The target is an acyl carrier protein from Nocardia, or one domain of it: MVHSRRALTTAAVTAVAELLGVDETAVCTSAPFADLGLNSTQLARLTARLEDAMGVEVELSAIFDYPDIDQLVEYLAMR

The starting design is a minibinder of 69 residues: MSKKERLERKRANLKTYRGNRDALRSAIRLYSEQAEEAEEEEEEEGDEEVAEAIRRLKREIRASKRVLA

Predicted complex (target, then binder):
């Protein structure tokens, strides 16, 4: 299954919202994950949720190298 | 993205983690390993721009460790 950037962004917003326990409208896609309040355990869980939702491997290093949803999605869409 | 650009990205990202000690600790561990790997590759290629980027990244890692101390 091939995912668009929009589909990847939606999956990432849902995953971050679930991990933080907030509504999806509260998730800013240009704010660094660390500024949203995710800790390292939640970042590892984020990678697993994205892998499940998108059907693609998401390495933990990608979360640190592309530290907001916009950057992460662009990376995932381009590789 | 060039090797230099990837190293510069990591250096900038360490600064964004300073407000989150747990994330910063994890980023330091990851980037320390990657800096050593990049240094080994640079010794074979001899690219001075990459070598400088590695030195800057290592300096930022040391600064970040001091923040955690």
């Amino acid at each position: 299954m091939v995912h668009s950037r929009r589909a990847l962004t939606t999956a990432a917003v849902t995953a971050v919202a679930e991990l933080l326990g907030v509504d999806e409208t509260a998730v800013c896609t240009s704010a660094p994950f660390a500024d949203l309040g995710l800790n390292s355990t939640q970042l590892a869980r984020l990678t697993a949720r994205l892998e499940d939702a998108m059907g693609v491997e998401v390495e933990l290093s990608a979360i640190f190298d592309y530290p907001d949803i916009d950057q992460l999605v662009e990376y995932l869409a381009m590789r | 993205m060039s090797k230099k650009e990837r190293l510069e990205r990591k250096r900038a990202n360490l600064k964004t983690y300073r407000g989150n000690r747990d994330a910063l600790r994890s980023a330091i561990r990851l980037y320390s390993e990657q800096a050593e790997e990049a240094e080994e590759e640079e010794e074979e290629e001899g690219d001075e721009e990459v070598a400088e980027a590695i030195r800057r990244l290592k300096r930022e890692i040391r600064a970040s460790k001091r923040v955690l101390a």

The site has two neighboring parts. In one, the target's Phe64 offers an aromatic surface to the binder's first two helices, beside the target's Asp65, Tyr66 and Pro67. In the other, the target's Ala34, Leu38, Asn39 and Ser40 face the start of the binder's second helix and the loop before it. All structures here are computed, and every statement about binding is a prediction from a modeled interface, not a measurement. Each round tests a replacement in the baseline, the best design so far.

In round 1, the binder is altered by Ser26Thr, in the second helix, where serine rests against the target's Phe64. Its predicted grip is thereby tightened. Threonine keeps that contact and also packs against the target's Ser40 and hydrogen bonds to it. Its added methyl group may fill space while orienting the hydroxyl. Thr26 enters the baseline.

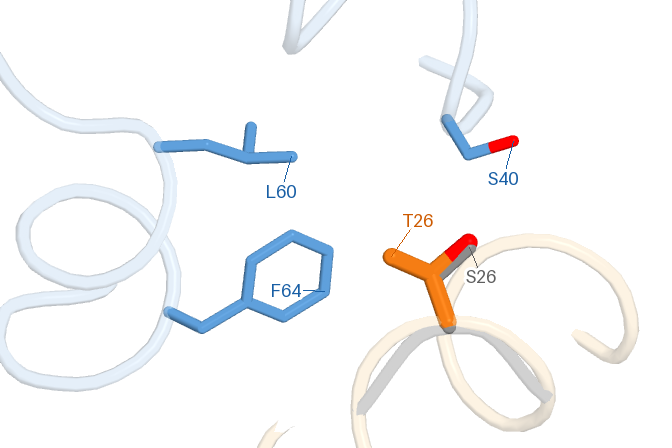
Ser26Thr is shown with the old side chain in gray, the new one in orange, and the target's Ser40, Leu60 and Phe64 in blue. Only one of the repeated predictions is pictured each time, with dashes for its possible hydrogen bonds; the description keeps to bonds found in a majority of the models.

For round 2, consider Asp22Glu. Early in the second helix, this aspartate lies against the target's Asn39 and Ser40 and hydrogen bonds to the serine's backbone and side chain. The replacement is predicted to hurt binding greatly. Glutamate retains backbone hydrogen bonding with Ser40 but loses the close packing, probably because its extra methylene carries the carboxylate too far. Asp22 stays.

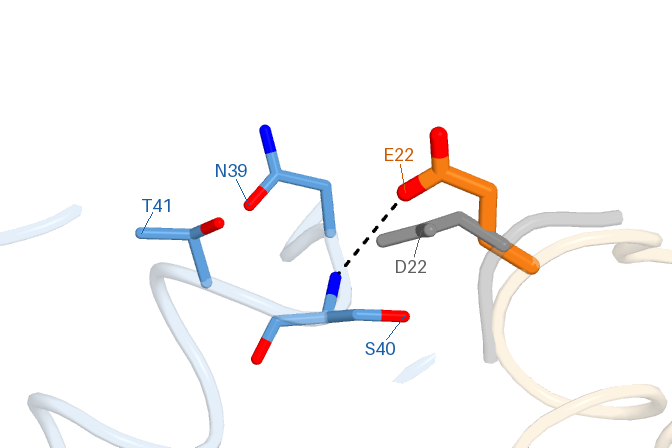
Asp22Glu is shown beside the target's Asn39, Ser40 and Thr41.

Round 3 tries Asp22Leu, exchanging the same partner of the target's Ser40 for a nonpolar residue. With leucine in place, the target is expected to be engaged far less well than by the baseline. Leucine only grazes Asn39 and Ser40, and the binder's Asn20 loses its hold on the target's Ala34 and Leu38. A similar shape apparently cannot make up for missing hydrogen bonds, and the replacement is dropped.

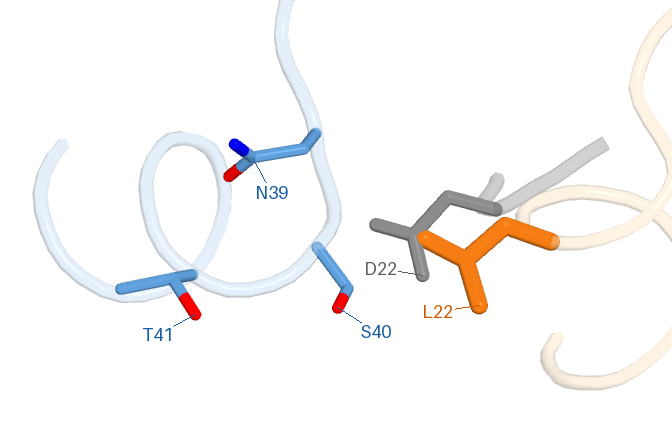
Asp22Leu is shown with the target's Asn39, Ser40 and Thr41.

Round 4 makes Tyr31Phe in the second helix. The tyrosine packs against the target's Phe64 and hydrogen bonds to its backbone and to the target's Asp65. Relative to the baseline, the variant is predicted to bind worse. The ring still meets Phe64, but the hydrogen bonds are gone. Because the two residues differ only by a hydroxyl, those bonds are the likely reason, and Tyr31 is retained.

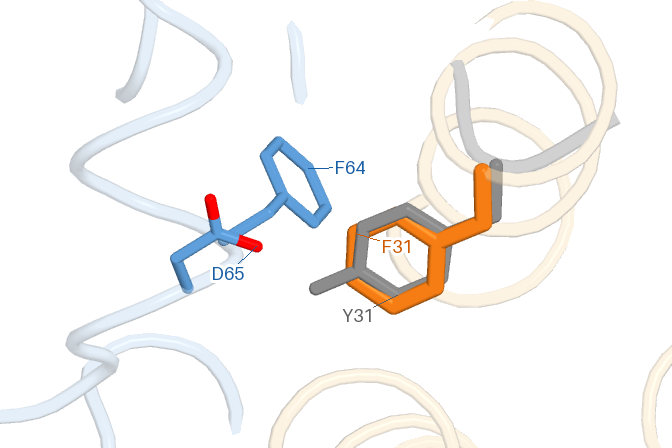
Tyr31Phe is shown next to the target's Phe64 and Asp65.

Round 5 turns to the first helix with Tyr17Ser. This tyrosine covers the target's Ala34, Phe64 and Pro67 and hydrogen bonds to the Phe64 backbone. In the model, the replacement renders the binder much less sticky toward the target. No reliable bound arrangement emerges, so new contacts cannot be assigned. Serine is plausibly too small and polar to cover this hydrophobic patch. The baseline stands.

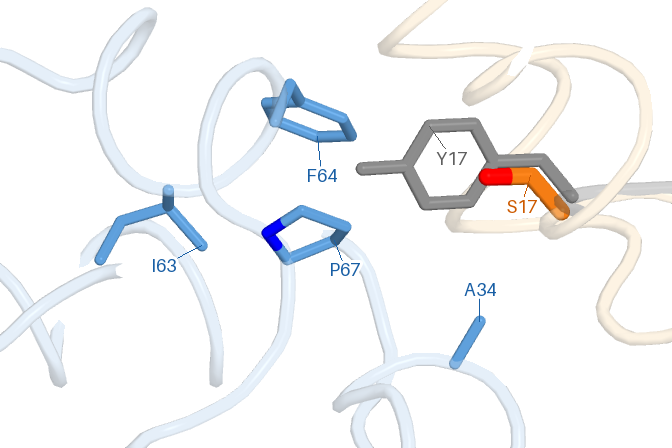
Tyr17Ser is shown among the target's Ala34, Ile63, Phe64 and Pro67.

In round 6, the binder is altered by Arg6Met, at a first-helix position with no lasting target contact. Its computed grip tightens, and Met6 joins Thr26 in the baseline. Methionine lies against the target's Asp65 and Tyr66. A flexible, uncharged chain suits the edge of an aromatic ring, although the gain may come more from removing arginine than from this packing.

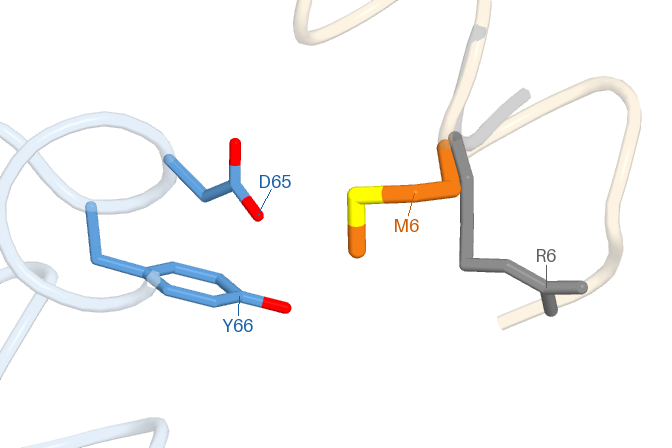
Arg6Met is shown near the target's Asp65 and Tyr66.

For round 7, take Asp22Ala, which trims the side chain that meets the target's Asn39 and Ser40 to a methyl group. It is predicted to harm binding severely. Alanine scarcely reaches either residue, and the binder's Thr26 also loses its hydrogen bond to Ser40. The aspartate thus seems to organize a small polar network, and it is kept.

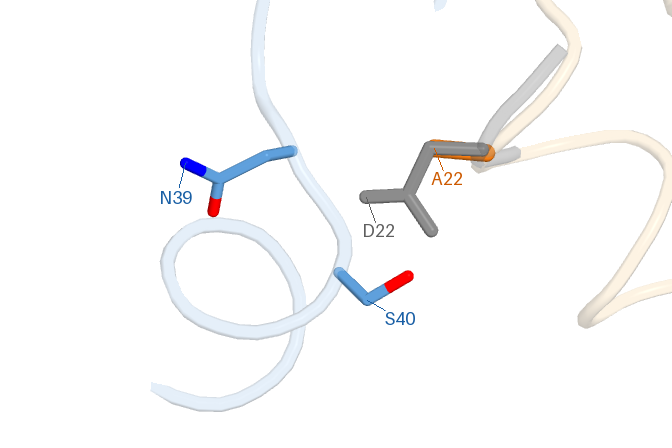
Asp22Ala is shown facing the target's Asn39 and Ser40.

Round 8 introduces Asn13Tyr in the first helix. The asparagine hydrogen bonds to the backbone of the target's Phe64 and Asp65 and touches its Pro67. With tyrosine in place, the modeled engagement is far poorer than the baseline's. The complex cannot be placed with confidence, so the cause is uncertain, but a large ring may not fit so near the target's backbone. Asn13 remains.

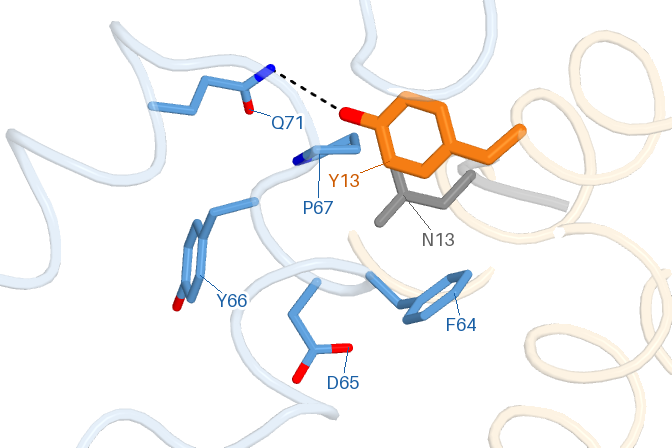
Asn13Tyr is shown with the target's Phe64, Asp65, Tyr66, Pro67 and Gln71.

Round 9 tests Arg9Ile. From the first helix, arginine extends along the target's Tyr66 and hydrogen bonds to the target's Gln71 and Asp65 backbone. Relative to the baseline, weaker binding is predicted. Isoleucine merely brushes Asp65, presumably because it has neither the reach nor the hydrogen bond donors of arginine. The replacement is set aside.

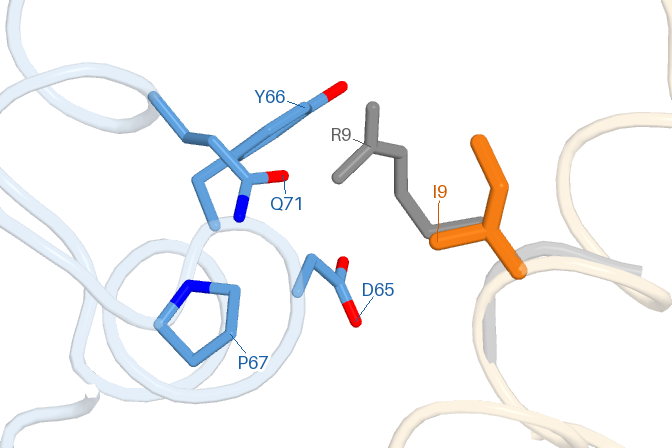
Arg9Ile is shown beside the target's Asp65, Tyr66, Pro67 and Gln71.

Round 10 makes Ala23Leu in the second helix, where alanine has only glancing contact with the target's Ala34, Ser40 and Phe64. The replacement is predicted to render the binder stickier. Leucine packs against these residues and against the target's Asn39 and Leu43. It appears to fill a largely nonpolar hollow between the two parts of the site, outweighing some lost contact between the binder's Asp22 and the target's Ser40. Leu23 is carried forward.

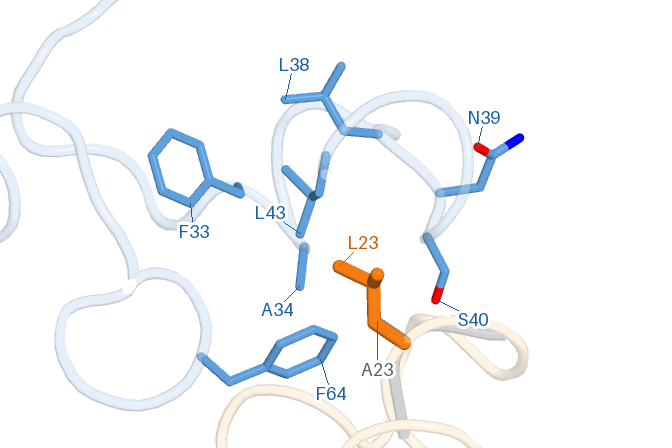
Ala23Leu is shown among the target's Phe33, Ala34, Leu38, Asn39, Ser40, Leu43 and Phe64.

In round 11, the binder is altered by Met6Gln. In the current baseline, methionine only skims the target's Asp65 and Tyr66. The predicted grip stays about as it was. Glutamine makes no persistent contact, which suggests that the gain in round 6 depends little on methionine's own packing. Met6 is kept.

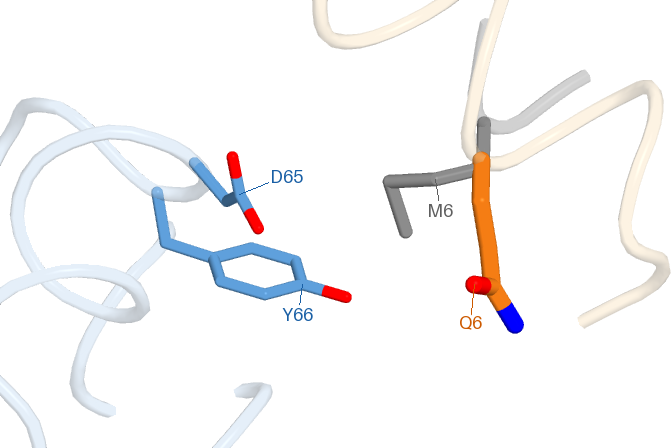
Met6Gln is shown near the target's Asp65 and Tyr66.

For round 12, consider Leu23Phe, which enlarges the residue seated among the target's Ala34, Asn39, Ser40, Leu43 and Phe64. It is expected to hurt binding badly. The ring reaches the target's Phe33 and Leu38 but leaves Asn39 and Ser40, and the binder's Thr26 loses its hydrogen bond to that serine. The hollow probably cannot accept a rigid ring without disturbing the contacts around it. Leu23 stays.

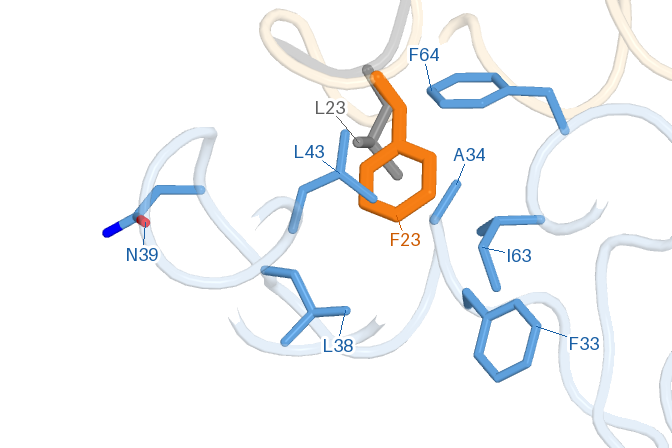
Leu23Phe is shown with the target's Phe33, Ala34, Leu38, Asn39, Leu43, Ile63 and Phe64.

Round 13 tries Thr16Asp in the first helix, where threonine lightly touches the target's Ala34 and Asp35. With aspartate in place, the target is predicted to be engaged about as well as by the baseline. The new side chain finds no regular partner, while contacts elsewhere are both gained and lost. The position seems peripheral, and Thr16 remains.

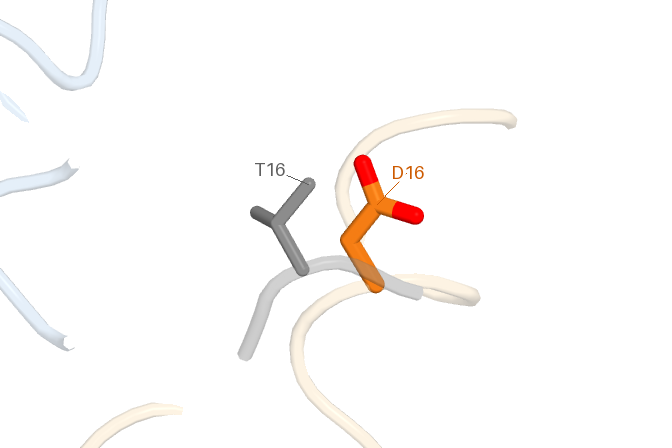
Thr16Asp is shown with no target residue close enough to be drawn.

Round 14 tests Asn13Ile, removing the amide that bonds to the backbone of the target's Phe64 and Asp65. Relative to the baseline, the variant is predicted to bind about equally well. Isoleucine packs against both residues. The binder's Tyr17 loses contacts, while its Gln34 gains a hydrogen bond to the target's Ser61. A side chain more compact than tyrosine can apparently be accommodated, with new contacts offsetting lost ones. The baseline keeps Asn13.

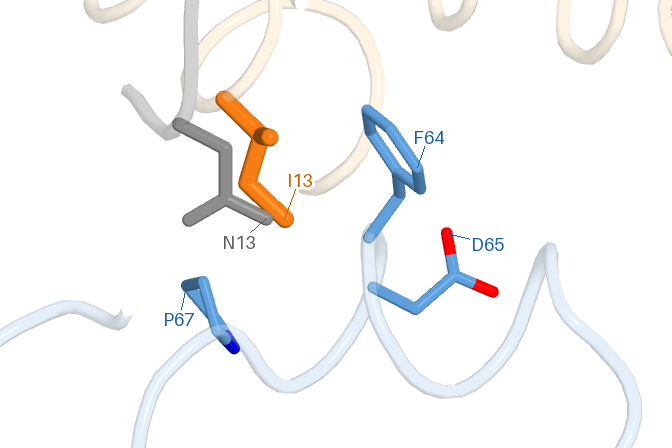
Asn13Ile is shown beside the target's Phe64, Asp65 and Pro67.

Round 15 makes Tyr17Ile, replacing the ring that spans the target's Ala34, Phe64 and Pro67. In the model, this leaves the binder about as sticky as before. Isoleucine contacts only Phe64, and several other binder contacts shift. Compared with the serine result, this suggests that nonpolar bulk matters more here than the tyrosine's hydrogen bond. Tyr17 is retained.

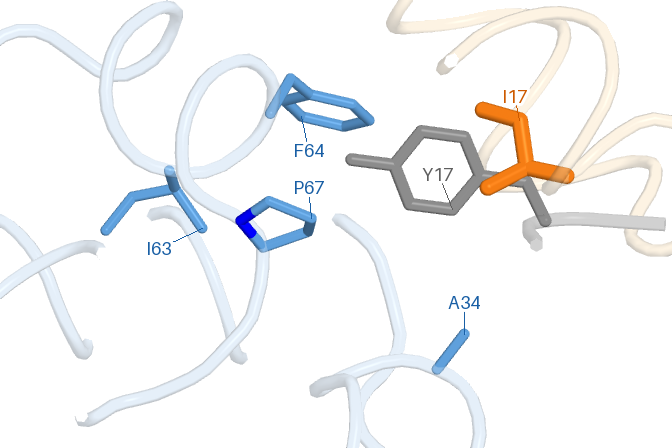
Tyr17Ile is shown among the target's Ala34, Ile63, Phe64 and Pro67.

In round 16, the binder is altered by Leu30Ile, at a second-helix position that leans on the target's Phe64. Its computed grip is essentially unchanged. Isoleucine keeps that contact and also reaches the target's Ser61. Either isomer seems to supply adequate nonpolar surface, and Leu30 stays.

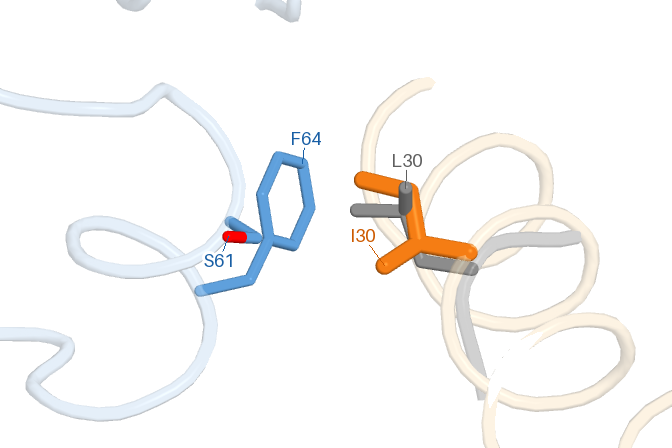
Leu30Ile is shown next to the target's Ser61 and Phe64.

For round 17, take Lys10Gln in the first helix, where lysine forms a salt bridge with the target's Asp65. It makes little difference to predicted binding. Glutamine hydrogen bonds to the same aspartate, so a neutral donor appears to serve about as well as a charge. The baseline keeps Lys10.

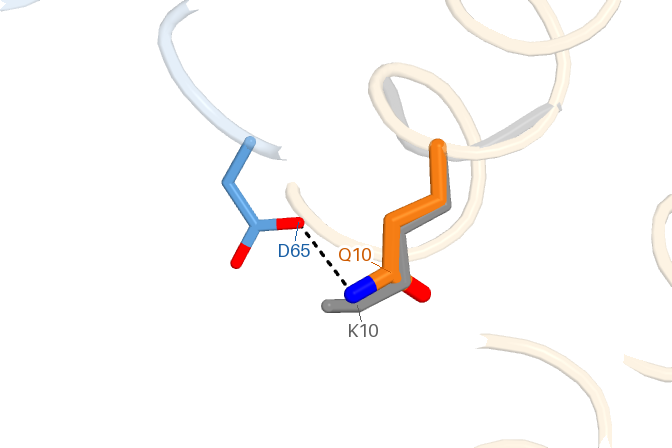
Lys10Gln is shown facing the target's Asp65.

The best design overall carries Arg6Met, Ala23Leu and Ser26Thr. Its interface is modeled with confidence, and it is predicted to bind far better than the starting design.

Its sequence is: MSKKEMLERKRANLKTYRGNRDLLRTAIRLYSEQAEEAEEEEEEEGDEEVAEAIRRLKREIRASKRVLA

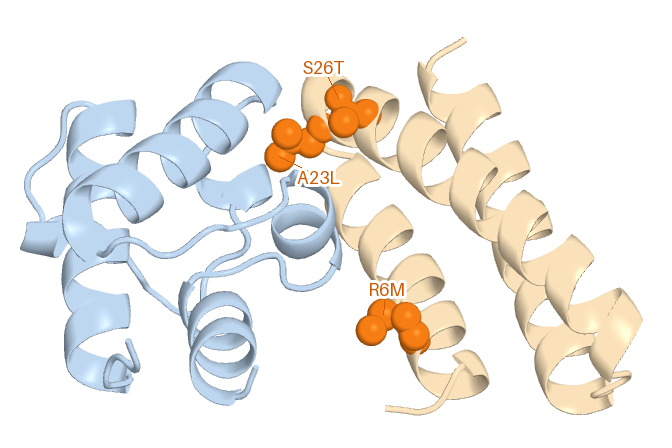
The whole final complex is shown with the target in pale blue, the binder in pale orange, and the side chains of Met6, Leu23 and Thr26 as orange spheres.

Against this target, the predictions favor a binder that surrounds the target's Phe64 with nonpolar side chains and secures both flanks with hydrogen bonds. On the binder, the nonpolar center calls for leucine at 23, a sizable hydrophobic residue such as tyrosine or isoleucine at 17, and leucine or isoleucine at 30. Toward the target's Ser40, the favored pair is a short carboxylate at 22 and threonine at 26. Toward the target's Asp65, the models prefer the hydroxyl of the binder's Tyr31 and the long, hydrogen bonding side chain of its Arg9.

There is more latitude at binder positions 10 and 16, position 13 accepts asparagine or isoleucine, and position 6 does equally well with uncharged methionine or glutamine. The predictions argue most strongly against lengthening Asp22 or removing its carboxylate, placing an aromatic ring at 13 or 23, and shrinking position 17 to a small polar residue.